Nanobody variants against Ruminococcus thioredoxin

The binder covered a patch of Ruminococcus thioredoxin made up of an exposed tryptophan, the adjoining cysteine-glycine-proline turn and nearby loops. Every structure and binding effect described here was computed, and none was measured.

Target sequence: MAVKHLTKENFAQELQVPGKHAVVDFYADWCGPCQGMKPILEELSEECPEVAFYKVNVDEQQALAVQFGISSIPTFCFFDGGALVQTVIGAQPKAQLVRVMEGCWMG

Starting nanobody: QVQLQESGGGLVEAGGSLRLSCLGSGLTHRIIDVGWFRQAPGKEREFVASISLIDGGTNYADSVKGRFTISRDNAKNTVYLQMSSLKPEDTAVYYCAGNLSNYRLVWGQGTQVTVSS

The predicted pose of the binder on its target:
């Protein structure tokens, strides 16, 4: 699955689905570490079809960034049925993101 | 521990030029990207230009391409925004922002640019 853009217009429809597991990447185009995470998220989206992967451009979606208190980029937010269950700040190795995902929904 | 201070704003006639400066202080070696943003009254803040302090790569908003140039002087811990062919639509408070190696974002206090017709 491709990593889909979230906006203030579609975030509720995409995230507030009972039982849905989602990861949201808050990023900016001018952010170097954010660019390095793009291929990692693409790989995970292919490897974990049961998880929905999203991205939010904080410069285009300032209201969403404020809503979730984003003061660092990249920031990854993990959702279960629309509820925020974990936040991870900063660029991460692929294996670390997998460990966080497994802990969010398996525990 | 990282502060950014903008300067160089002011009143200028349409068609004129200004150079904005973004001076870094504190632990400036932690700054890896610098961006310029602007906010006009009643509007959301918008991206203007950015530069990587790692490889020098630059990006520009379509509305300023060909008119604005971002550059850096590492010895002075300063990033510049050279603005040319200014239009009344460029009137805004201009902010610089830094992306740090610990992933935090830092913002300057802003400098007013007013372009008279």
């Amino acid at each position: 699955m491709a990593v889909k853009h979230l906006t203030k217009e579609n975030f509720a429809q995409e995230l507030q689905v009972p039982g849905k597991h989602a990861v949201v990447d808050f990023y900016a185009d001018w952010c170097g570490p954010c660019q390095g995470m793009k291929p990692i998220l693409e790989e995970l989206s292919e490897e974990c079809p049961e998880v929905a992967f999203y991205k939010v451009n904080v410069d285009e979606q300032q209201a969403l960034a404020v809503q979730f208190g984003i003061s660092s980029i990249p920031t990854f937010c993990f959702f279960d049925g629309g509820a925020l269950v974990q936040t991870v700040i900063g660029a991460q190795p692929k294996a670390q993101l997998v460990r966080v995902m497994e802990g969010c929904w398996m525990g | 521990q990282v502060q950014l201070q903008e300067s160089g704003g002011g009143l200028v006639e349409a068609g004129g030029s200004l150079r904005l400066s973004c001076l870094g202080s504190g632990l400036t070696h932690r700054i890896i990207d610098v961006g310029w943003f602007r906010q006009a009254p009643g509007k959301e803040r918008e991206f203007v230009a950015s530069i990587s302090l790692i490889d020098g790569g630059t990006n520009y908003a379509d509305s300023v391409k060909g008119r604005f140039t971002i550059s850096r002087d590492n010895a002075k811990n300063t990033v510049y925004l050279q603005m040319s062919s200014l239009k009344p639509e460029d009137t805004a408070v201009y902010y610089c922002a830094g992306n740090l190696s610990n992933y935090r974002l830092v913002w300057g206090q802003g400098t007013q640019v007013t372009v008279s017709s």

Numbering ran sequentially along each chain, without an antibody scheme. At the start, binder D33, F37, F47, S50, A97, N99 and L105 surrounded target W30. In CDR3, binder Y103 and L105 made backbone hydrogen bonds to target I73 and S71, respectively. All substitutions were in the binder, and each variant was built from and compared with the running best.

1. The change of V to P at position 34 and L to D at position 105 seemed to hurt predicted binding badly. No reliable complex emerged. V34 had only grazed target W30, whereas L105 had rested against W30, S71 and I73. Aspartate probably suited that largely nonpolar site poorly, though proline could also have distorted the binder's backbone.

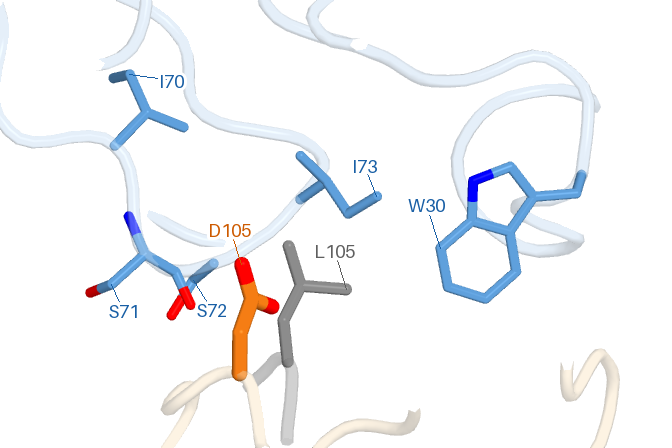
L to D at position 105, overlaid on the earlier pose near target W30, S71 and I73, with the old side chain gray, the new one orange and target residues blue. The close-ups each come from a single predicted structure, whose polar contacts are dashed; the discussion ignores those that don't recur across predictions.

2. There was reason to expect that I to S at position 54, A to T at position 97 and L to I at position 105 made binding stronger. I105 kept the backbone bond to target S71 and traded contact with W30 for S72. T97 still touched target W30, position 54 stayed clear of the target, and binder Y103 lost target P74. These contacts did not explain the gain. All three substitutions entered the running best.

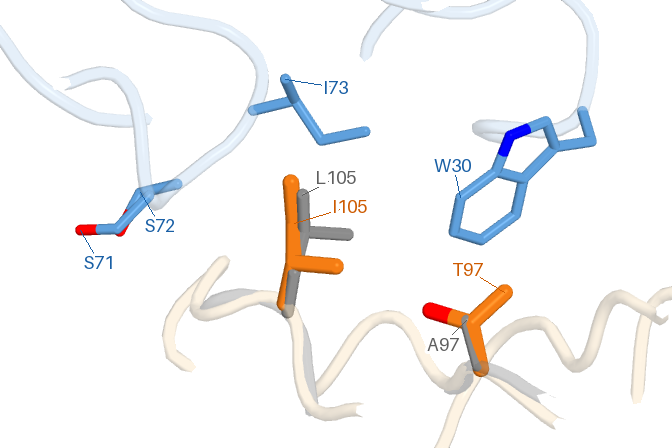
L to I at position 105 and A to T at position 97, with target W30, S71, S72 and I73.

3. With I to V at position 32, D to L at position 33 and Y to Q at position 103, the binder was predicted to be far inferior. Its placement became uncertain. I32 and Y103 had both leaned on target P33, and D33 had hydrogen-bonded to the backbone of target G32. Leucine could not supply that side-chain bond, and glutamine lacked a ring, so either might have contributed.

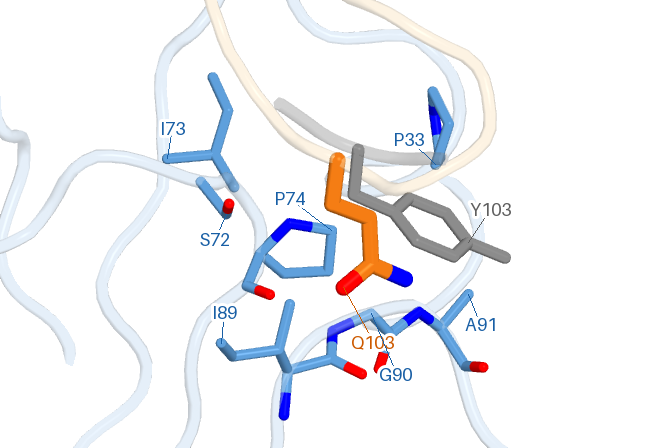
Y to Q at position 103, overlaid on the earlier pose near target P33, I73 and P74.

4. In the model, G to K at position 98, N to H at position 99 and Y to F at position 103 rendered the binder much less sticky. No dependable pose was found. G98 had brushed target W30 and N99 had lain against it, so larger residues may have crowded the tryptophan. The effect of removing the tyrosine hydroxyl could not be separated out.

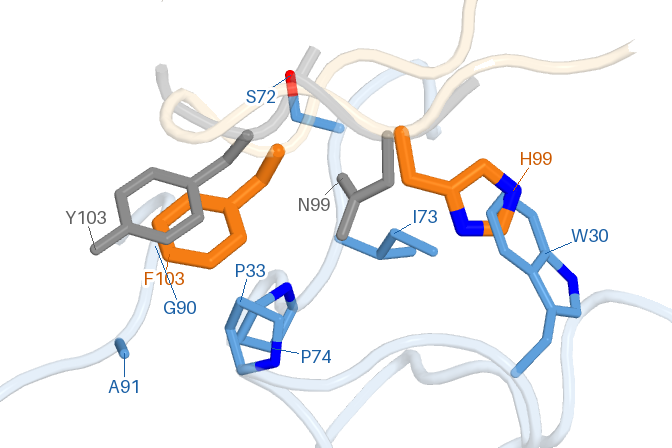
Y to F at position 103 and N to H at position 99, overlaid on the earlier pose near target W30, P33 and I73.

5. The model suggested that N to D at position 99 and Y to K at position 103 severely hindered recognition. The binder had no well-defined placement. Charges had replaced neutral residues beside target W30, P33, G90 and A91, where the cost of shedding water probably went unrepaid.

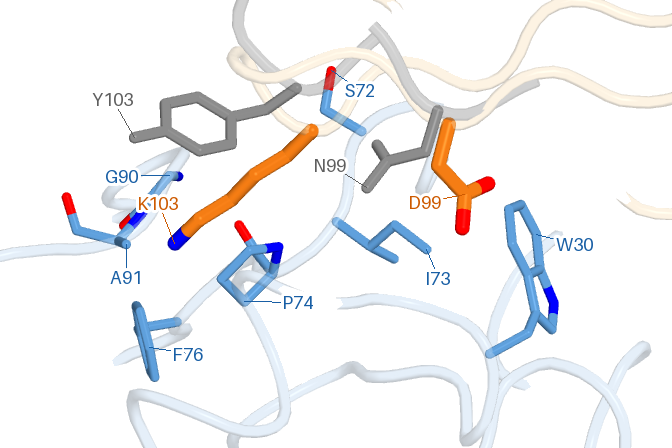
Y to K at position 103 and N to D at position 99, overlaid on the earlier pose near target W30, I73 and A91.

6. The combination of Y to R at position 103, R to P at position 104 and I to V at position 105 seemed to do great harm to predicted binding. The complex could not be modelled reliably. R104 had only skimmed target S71 and S72, but its neighbors made the backbone bonds to I73 and S71. Proline may have disturbed that pairing, quite apart from the loss of the tyrosine ring.

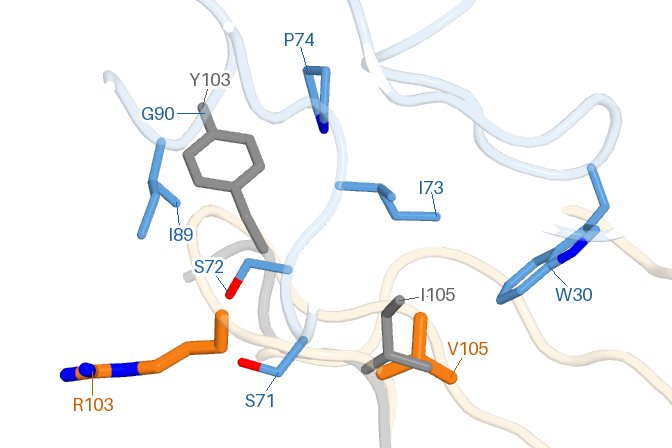
Y to R at position 103 and I to V at position 105, overlaid on the earlier pose near target S71, I73 and P74.

7. Binding was expected to be far weaker after N to L at position 99, Y to R at position 103 and I to V at position 105. No credible pose remained, leaving the old contacts with target W30, P33 and I73 in doubt. This variant shared R103 and V105 with the previous one, so the proline had not been necessary for a collapse.

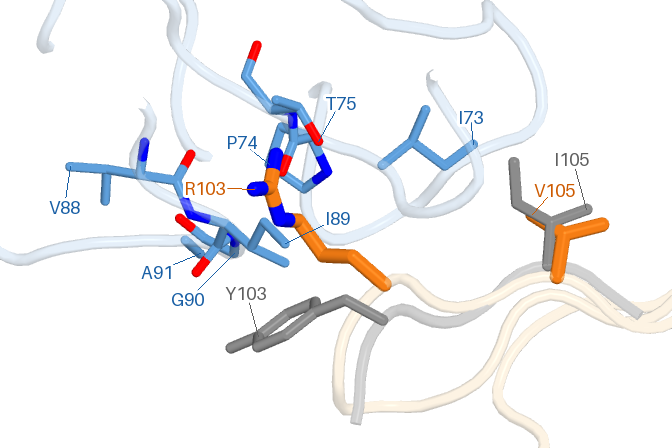
Y to R at position 103 and I to V at position 105, overlaid on the earlier pose near target I73, P74 and G90.

8. With I to K at position 32, N to T at position 99 and Y to R at position 103 installed, the binder was computed to be much poorer. Its position was unresolved. Both residues that had covered target P33 were now positively charged, a likely mismatch for a proline ring.

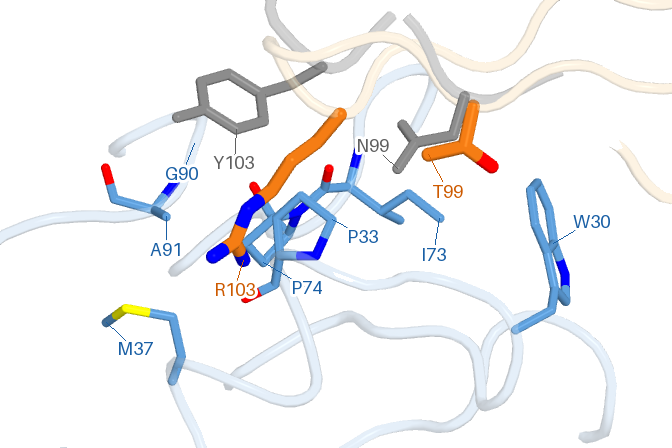
Y to R at position 103 and N to T at position 99, overlaid on the earlier pose near target W30, P33 and I73.

9. Together, S to A at position 50, T to L at position 97 and R to K at position 104 made the modelled binder far less sticky. No trustworthy complex formed, although Y103 was retained. S50 and T97 had both bordered target W30. Leucine may have been too bulky there, but its effect was not isolated.

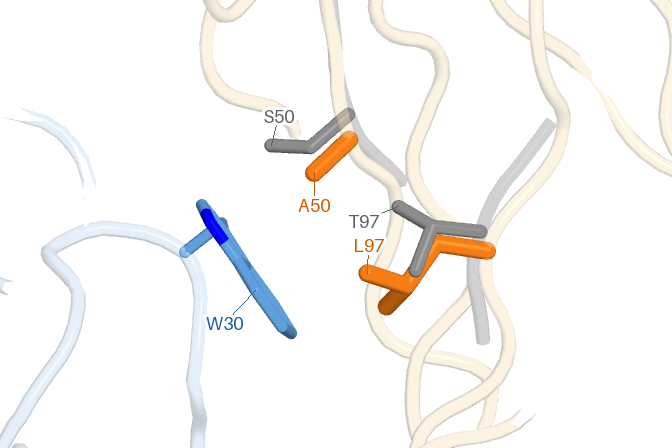
T to L at position 97 and S to A at position 50, with target W30.

10. The model suggested that Y to R at position 103, alone, greatly impaired recognition. The pose was again undetermined. Tyrosine had spread across target P33, G90 and A91, and a flexible, charged arginine apparently could not replace it. This substitution could have been enough to account for variants 6 to 8.

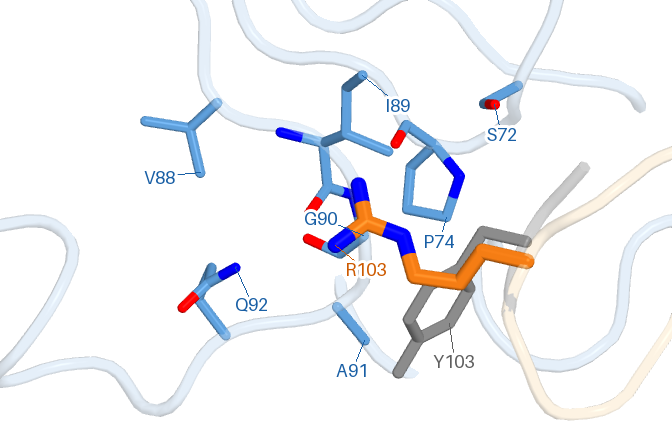
Y to R at position 103, overlaid on the earlier pose near target P74, G90 and A91.

11. The N to L change at position 99 seemed to help predicted binding. Asparagine had touched only target W30, whereas leucine also reached C31, P33 and I73. Binder Y103 regained target P74. Leucine probably filled a hydrophobic hollow, a benefit that the other substitutions in variant 7 would have masked. L99 was carried forward.

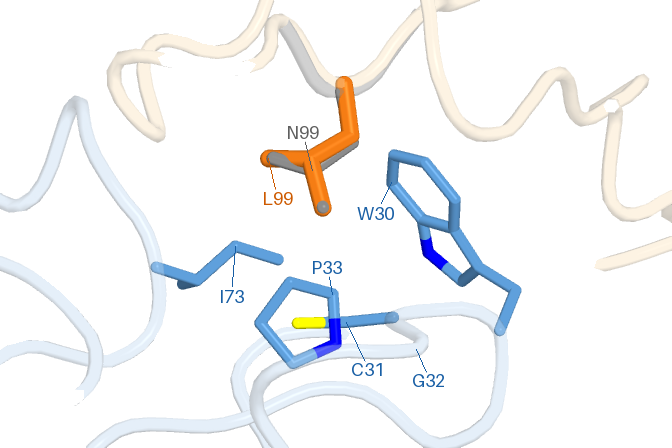
N to L at position 99, with target W30, C31, P33 and I73.

12. There was reason to expect that D to G at position 33 and Y to W at position 103 made binding much weaker. No firm pose was obtained. Glycine removed the side chain that had bonded to target G32, and tryptophan may have been too large for tyrosine's place among target P33, I73 and P74.

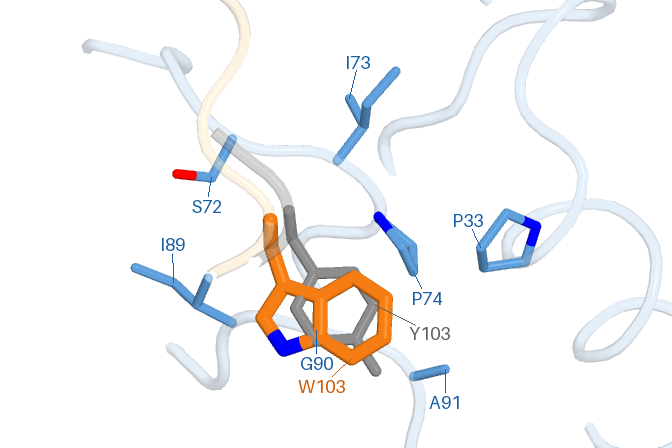
Y to W at position 103, overlaid with target P33, I73, P74 and G90.

13. With I to L at position 105, the binder was predicted to be about equivalent. Leucine gained contact with target W30 and gave up packing against S71, while keeping I73 and the backbone bond to S71. Either isomer apparently suited the site, and the running best retained I105.

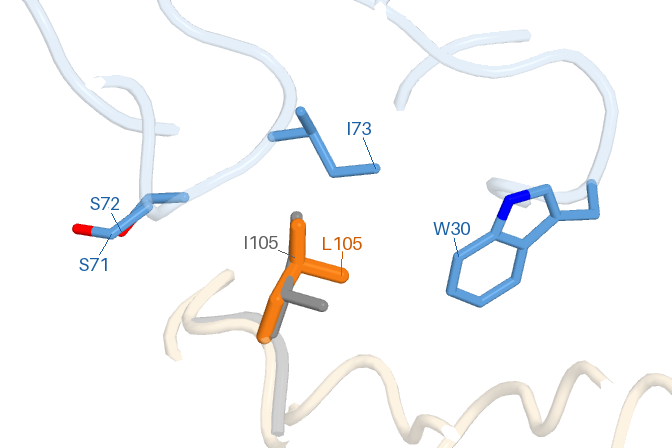
I to L at position 105, with target W30, S71 and I73.

14. In the calculation, Y to E at position 103 left the binder much less sticky. It found no convincing placement. Tyrosine had covered target P33, I73, P74, G90 and A91. Glutamate fared as arginine had, suggesting that this uncharged surface favored the ring over a charge of either sign.

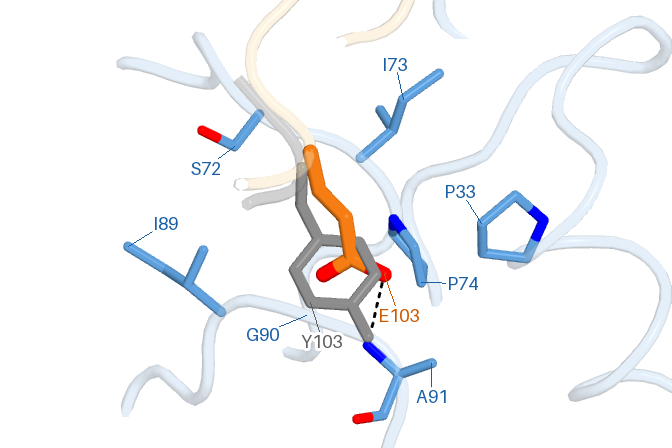
Y to E at position 103, overlaid on the earlier pose near target P33, I73 and P74.

15. The model suggested that R to K at position 30 and T to A at position 97 enhanced recognition. Neither residue at binder position 30 made lasting contact. A97 touched target W30 as threonine had, and binder I105 now reached it too. Alanine may have made room, but it was not tested alone, and the opposite substitution had accompanied the gain in variant 2. Both substitutions joined the running best.

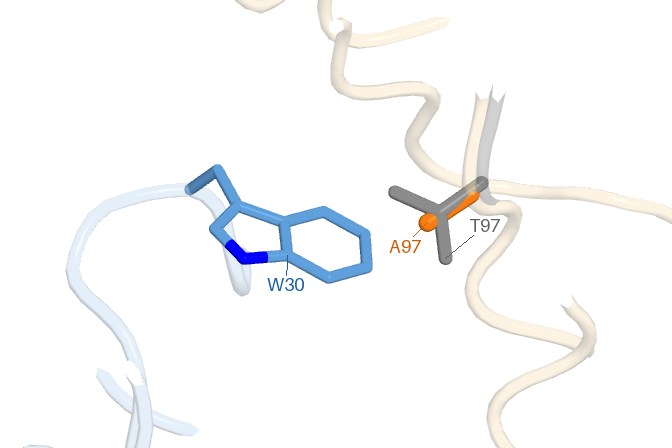
T to A at position 97, with target W30.

16. The change of D to K at position 33, G to R at position 98 and Y to K at position 103 seemed to hurt predicted binding severely. No reliable arrangement was found. Long, positive side chains replaced the partner of target G32, a glycine beside target W30 and the ring over target P74. Crowding and buried charge were both plausible causes.

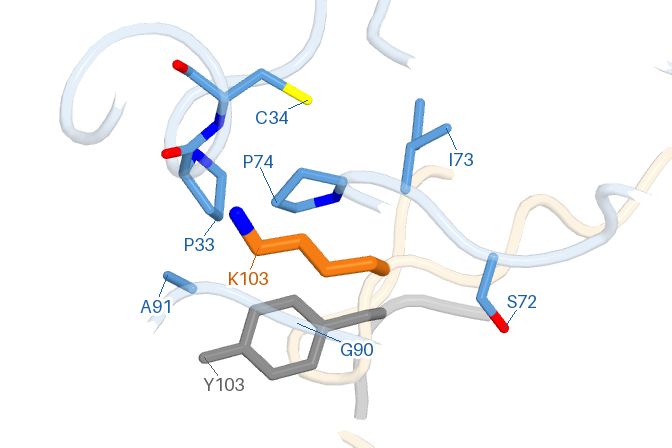
Y to K at position 103, overlaid on the earlier pose near target P33, I73 and P74.

17. D to Q at position 33 and Y to F at position 103 were expected to make binding far weaker. A pose did persist. Q33 bonded to the backbones of target W30 and G32 and touched C31, but no longer packed against W30. F103 kept the backbone bond to target I73 while losing its packing against I73 and P74, and binder F37 lost target D59. The added hydrogen bonding apparently did not offset the lost packing, though neither substitution could be blamed alone.

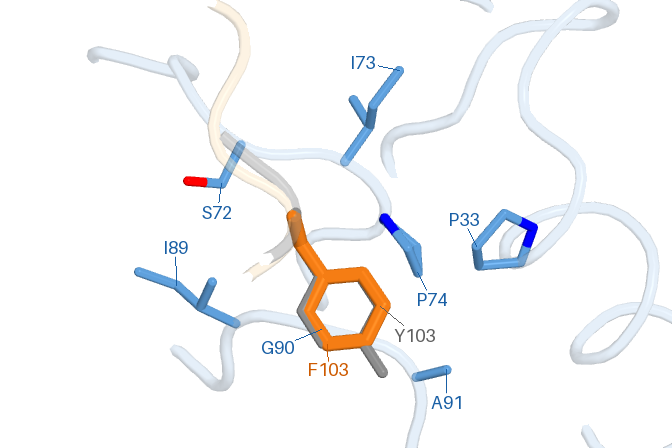
Y to F at position 103, with target P33, I73, P74, G90 and A91.

The best design overall was variant 15, predicted to bind far better than the start, with a confidently modelled interface. It carried K30, S54, L99 and I105, and position 97 had returned to alanine.

Final nanobody: QVQLQESGGGLVEAGGSLRLSCLGSGLTHKIIDVGWFRQAPGKEREFVASISLSDGGTNYADSVKGRFTISRDNAKNTVYLQMSSLKPEDTAVYYCAGLLSNYRIVWGQGTQVTVSS

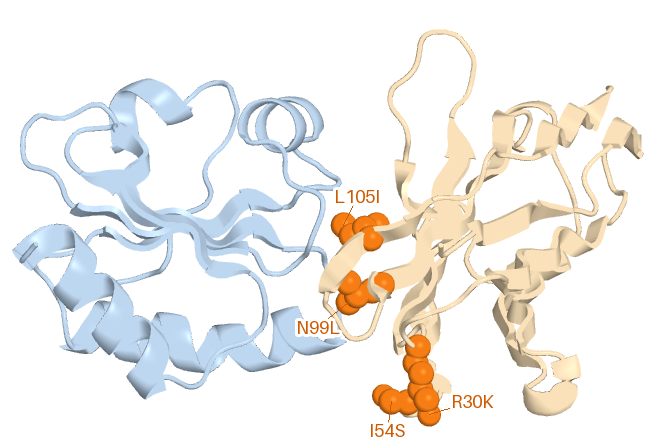
The final complex, with the target pale blue, the binder pale orange and side chains that differ from the start as orange spheres.

The predictions favored a binder that enclosed target W30 and paired its CDR3 backbone with target S71 and I73. They favored tyrosine at position 103 over target P33, I73 and P74, leucine at position 99 between target W30 and I73, and isoleucine or leucine at position 105. Binder D33 supplied a hydrogen bond to target G32, while I32, F37, R45, S50 and a small residue at position 97 completed the interface. Charge at position 103 was the clearest thing to avoid. Charge at positions 99 and 105, bulk at 97 and 98, prolines at 34 and 104, and replacement of D33 also looked unfavorable, although those were tested only in combination.